The target is an FMN-binding domain-containing protein from Gammaproteobacteria, or possibly one domain of it: MYLVRDDSGELNKIILPIRGYGLWSTLYGFMALESDGNTVAGLGFYEHAETPGLGGEVDNPSWKAIWPGKQVFREDQVAIQVLKGAVPAGSTEKQWQVDGLSGATLTTKGVDNLVRYWMGDQGFKPLLENLRRGEA

The starting binder is a nanobody of 112 residues: EVQLVESGGGLVQAGGSLRLSCVASGITSDSYLMAWYRQPPGNERDWVATIVEDSTFYADSVKGRFTVSRDNAKNTLYLQMNSLEPEDTATYYCWDFFNDIWGQGTLVTVSS

The site is formed mainly by the target's strands. It offers hydrophobic side chains (Val4, Ile15, Ala32), aromatic rings (Tyr2, Phe30, Tyr46) and a stretch from Gly42 to Gly44, with Lys64 on a nearby helix. The nanobody engages it through all three CDRs and the framework residues Tyr37 and Trp47. Numbering is sequential along each chain and follows no antibody scheme. All structures and changes in binding described here are computational predictions, unconfirmed by experiment. Each round modifies the reference, the best design up to that point.

The first round replaces CDR3 Phe98 with Trp, and the variant ranks lower. Phe98 rests against the target's Ile15, Ala32 and Ala41, whereas the Trp variant cannot be docked with confidence. The larger indole may not fit this hydrophobic patch.

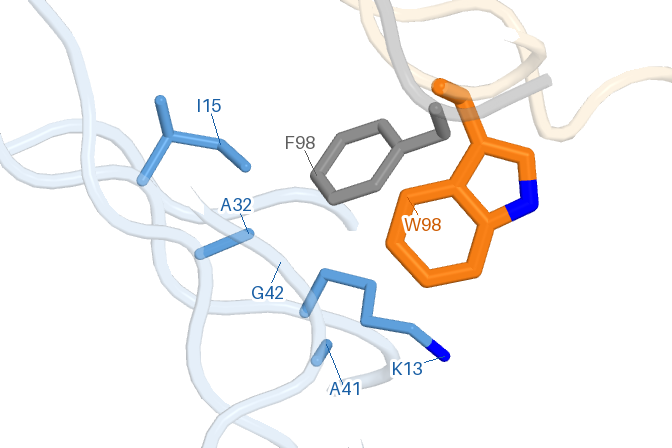
Phe98 to Trp near Ile15, Ala32 and Ala41, with the old side chain in gray, the new one in orange and target residues in blue. Each close-up shows one of several predicted models, with close polar atoms joined by dashes; some don't hold up in repeat predictions, and the text doesn't count them.

Leu33 to Lys, in CDR1, is predicted to weaken binding. The leucine lies against the target's Phe30, and with lysine no reliable pose emerges, plausibly because a charge is costly to bury on this nonpolar surface.

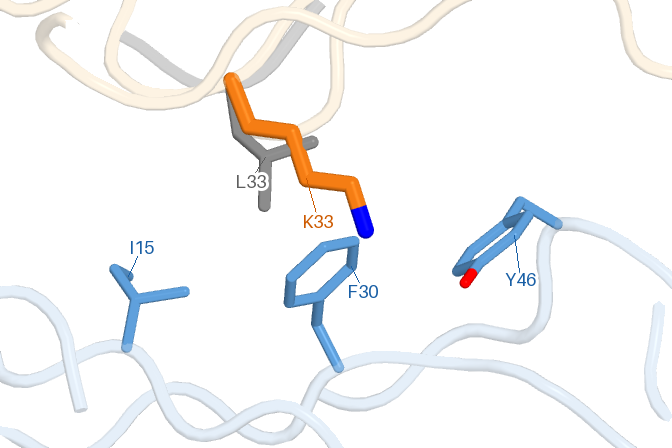
Leu33 to Lys, overlaid on the reference pose, with the target's Ile15, Phe30 and Tyr46.

With Glu53 to Val in CDR2, predicted affinity increases. The glutamate only grazes the target's Leu3, Val4 and Arg5, and the valine is similarly loose against Tyr2, Leu3 and Val4. The contacts explain little, although removing a charge beside hydrophobic residues may help. Val53 enters the reference.

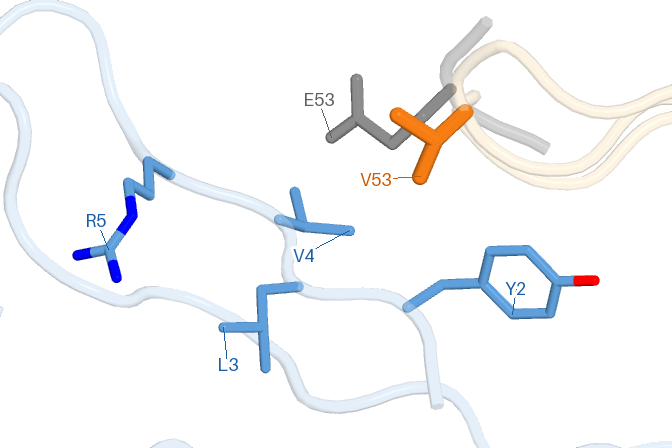
Glu53 to Val beside the target's Tyr2, Leu3, Val4 and Arg5.

Combining Tyr32 to Arg with Phe97 to Tyr ranks far lower. In the reference, CDR1 Tyr32 touches the target's Val4, while CDR3 Phe97 lies across Phe30, Gly42, Leu43 and Gly44. The variant has no dependable pose. Both replacements bring polar groups to nonpolar contacts, and either could be responsible.

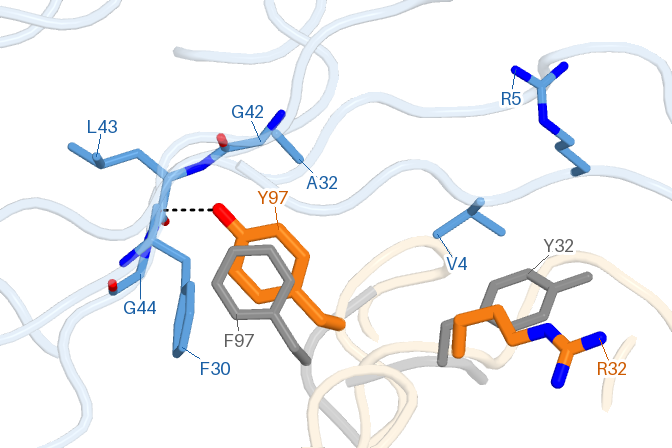
Tyr32 to Arg and Phe97 to Tyr, with the target's Val4, Phe30 and Gly42 to Gly44.

Phe97 to Ile, made alone, has a negative predicted effect, and the binder's placement becomes uncertain. Glycines leave the target's backbone exposed, so a flat ring probably covers this stretch better than a branched aliphatic side chain.

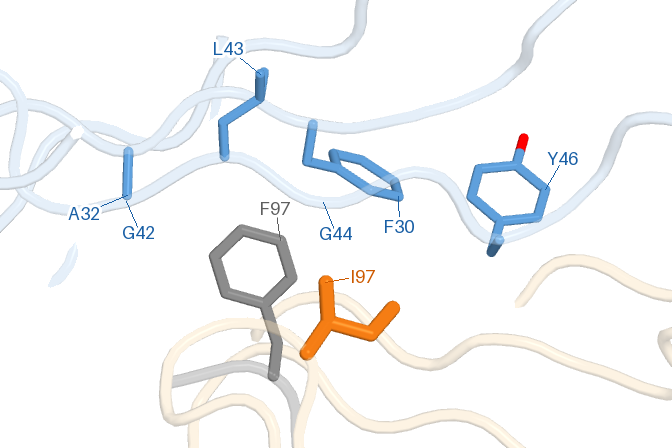
Phe97 to Ile near the target's Phe30, Gly42, Leu43 and Gly44.

Leu33 to Phe together with Asp100 to Tyr is predicted to diminish binding sharply, and no convincing complex forms. The pair enlarges a residue already against the target's Phe30 and removes the carboxylate that forms a salt bridge with Lys64. The two effects cannot be separated.

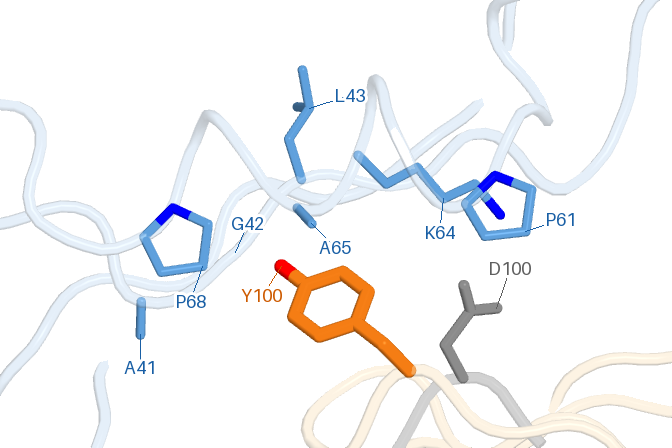
Asp100 to Tyr near the target's Pro61 and Lys64.

Ser55 to Asp with Asn99 to Tyr is predicted to strengthen binding. Asp55 preserves the serine's contact with the target's Tyr2 and adds a hydrogen bond to it, while the binder's Val53 now settles against the same residue. Position 99 has no persistent target contact before or after. The contacts thus point to Asp55, though it is not tested alone. Both replacements are carried forward.

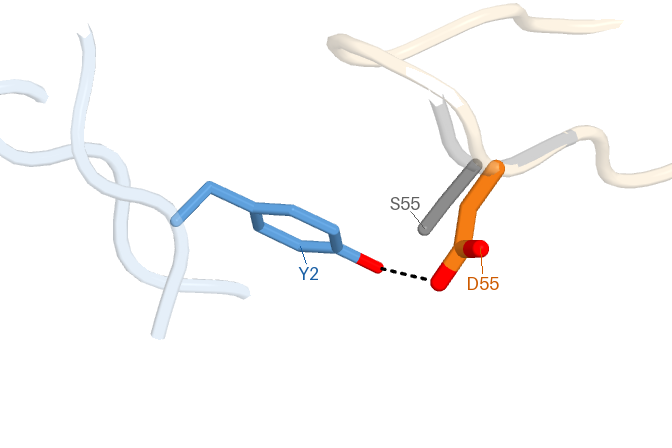
Ser55 to Asp beside the target's Tyr2.

The next round pairs Ser31 to Thr with Phe57 to Leu, and ranks higher. Neither residue at position 31 steadily engages the target. In CDR2, Phe57 only brushes the target's Tyr2 and Phe30, whereas Leu57 sits against Tyr46, and the binder's Leu33 additionally reaches Ile15. The smaller leucine may let the surfaces fit more closely, but a contribution from Thr31 cannot be excluded. The reference adopts both.

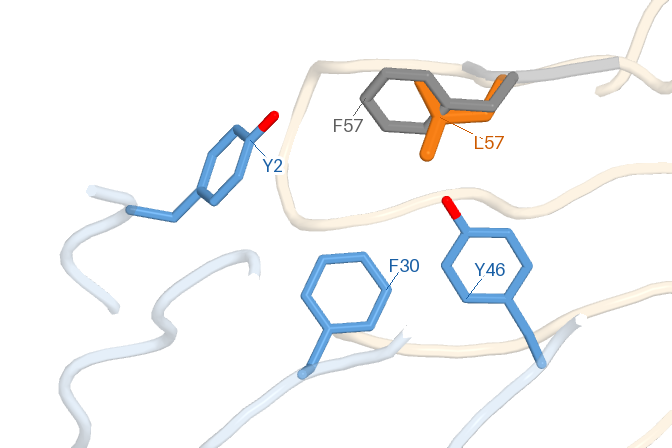
Phe57 to Leu among the target's Tyr2, Phe30 and Tyr46.

When Leu33 to Phe is combined with Phe97 to Asn, predicted affinity decreases steeply. Both original residues contact the target's Phe30, and the variant lacks a trustworthy pose. A small polar amide is probably a poor substitute for the ring over Gly42 to Gly44, but Phe33 may also crowd the surface at Ile15 and Phe30.

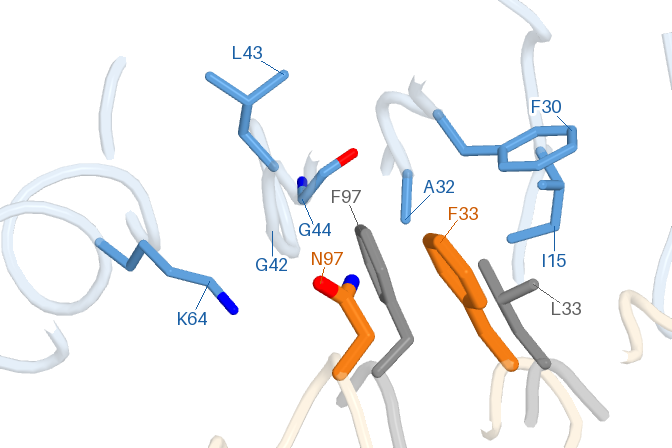
Leu33 to Phe and Phe97 to Asn, with the target's Ile15, Phe30 and Gly42 to Gly44.

For Tyr32 to Gln with Thr50 to Glu, the predicted effect is negative. Gln32 still touches the target's Val4, and Glu50 keeps the threonine's contact with Phe30 while extending to Tyr46. Lost contacts therefore do not explain the result. A carboxylate among aromatic rings may be costly to desolvate, though the glutamine could share the responsibility.

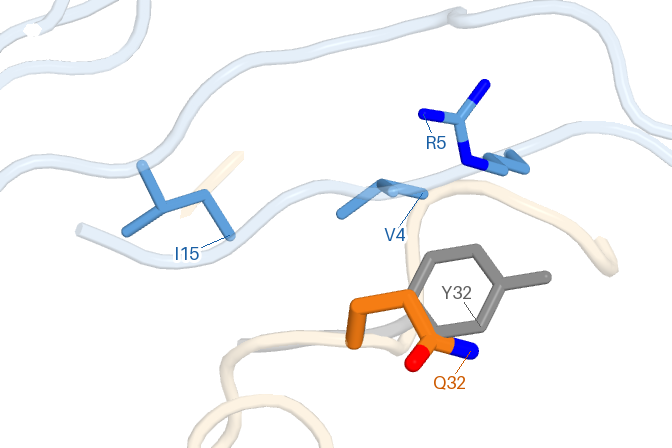
Tyr32 to Gln near the target's Val4, Arg5 and Ile15.

Leu57 to Ile with Phe97 to Trp ranks lower. Trp97 retains the phenylalanine's contacts, reaches the target's Ala32 and forms a hydrogen bond to the backbone of Gly44. Ile57, however, only skims Phe30 and Tyr46, losing the leucine's firm contact with the latter. That loss may outweigh any gain, or the indole may itself fit less well.

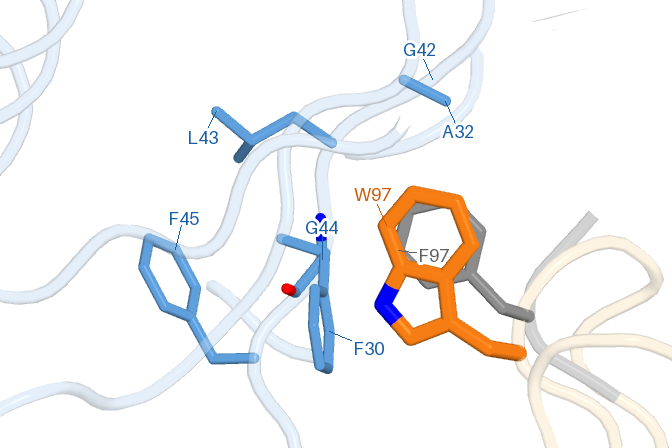
Phe97 to Trp near the target's Phe30, Ala32 and Gly42 to Phe45.

Ser29 to Asp, in CDR1, leaves predicted affinity essentially unchanged. Either side chain makes only glancing contact with the target's Asn12, consistent with a peripheral position. The reference keeps serine.

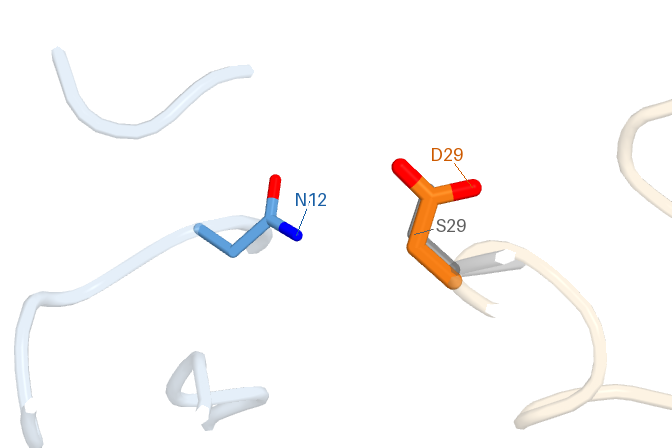
Ser29 to Asp beside the target's Asn12.

Val52 to Met together with Asp55 to Trp is predicted to weaken binding greatly. Val52 nestles among the target's Tyr2, Ile15 and Phe30, and Asp55 is hydrogen-bonded to Tyr2. The variant cannot be placed reliably, perhaps because the longer methionine is crowded, the aspartate's hydrogen bond is lost, or both.

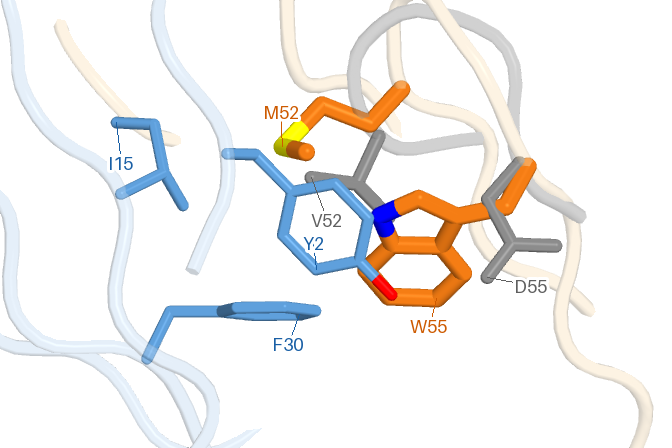
Val52 to Met and Asp55 to Trp, with the target's Tyr2, Ile15 and Phe30.

Val52 to Met with Val53 to Trp ranks far lower and yields no credible pose. Both valines contact the target's Tyr2, so this part of CDR2 may have little room for bulk. Met52 is common to this round and the preceding one, which casts suspicion on it without isolating its effect.

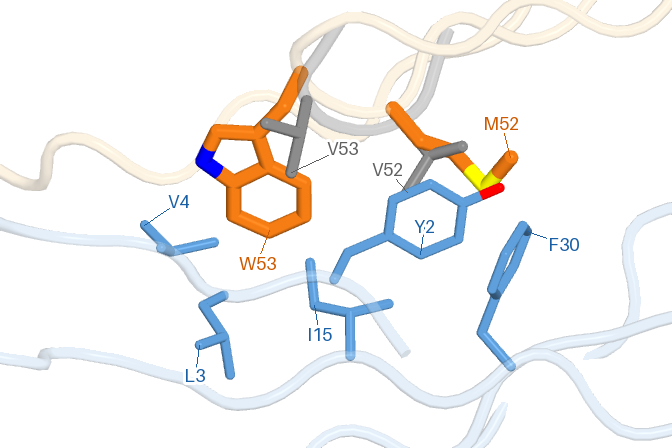
Val52 to Met and Val53 to Trp, overlaid on the reference pose, with the target's Tyr2, Val4, Ile15 and Phe30.

Tyr32 to Pro is predicted to boost binding. The tyrosine contacts the target's Val4, while proline contacts both Val4 and Ile15, and the binder's Phe97 now also meets the target's Ala32. The compact nonpolar ring may allow a closer approach, and it could also stiffen CDR1. Pro32 is retained.

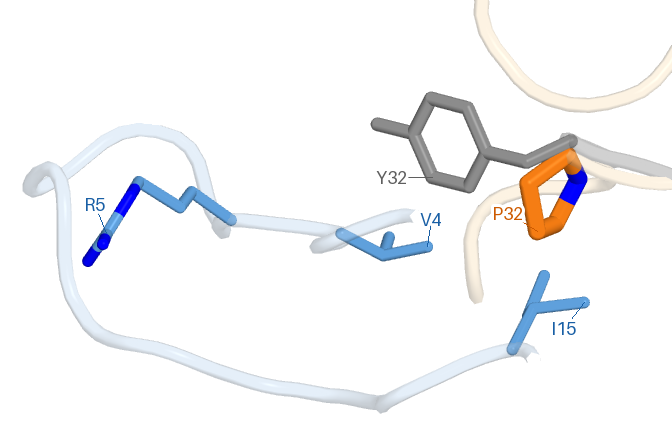
Tyr32 to Pro near the target's Val4, Arg5 and Ile15.

This variant is the best design overall. It carries Thr31, Pro32, Val53, Asp55, Leu57 and Tyr99, ranks far higher than the starting nanobody and has a confidently predicted interface.

Its sequence is: EVQLVESGGGLVQAGGSLRLSCVASGITSDTPLMAWYRQPPGNERDWVATIVVDDTLYADSVKGRFTVSRDNAKNTLYLQMNSLEPEDTATYYCWDFFYDIWGQGTLVTVSS

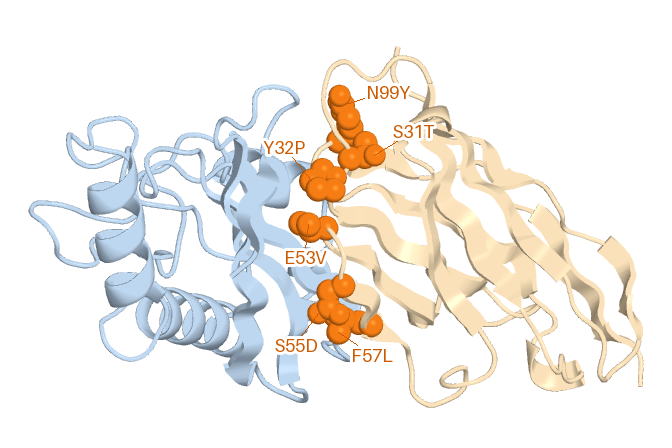
The final complex, with the target in pale blue, the binder in pale orange and side chains that differ from the start as orange spheres.

For this target, the predictions favor close, largely nonpolar coverage of the strands. In CDR3, Phe97 spans the target's Phe30 and Gly42 to Gly44, and Phe98 meets Lys13, Ile15 and Ala32. Compact side chains complete the surface: Pro32 at the target's Val4 and Ile15, Leu33 at Ile15 and Phe30, Thr50 at Phe30, Val52 and Val53 at Tyr2, and Leu57 at Tyr46. The favored design also uses polar anchors, with Asp55 hydrogen-bonded to Tyr2 and Asp100 paired with Lys64. Framework Tyr37 bonds to the backbone of the target's Tyr46 and Trp47 lies against Tyr46 and Glu47, though neither is varied here.

The predictions disfavor Lys at binder position 33, Ile at 97 and Trp at 98. More tentatively, since the evidence comes from paired replacements, they argue against other substitutes for Phe97, charged or polar residues at 32, a carboxylate at 50, added bulk at 33, 52, 53 or 55, and the loss of Asp100.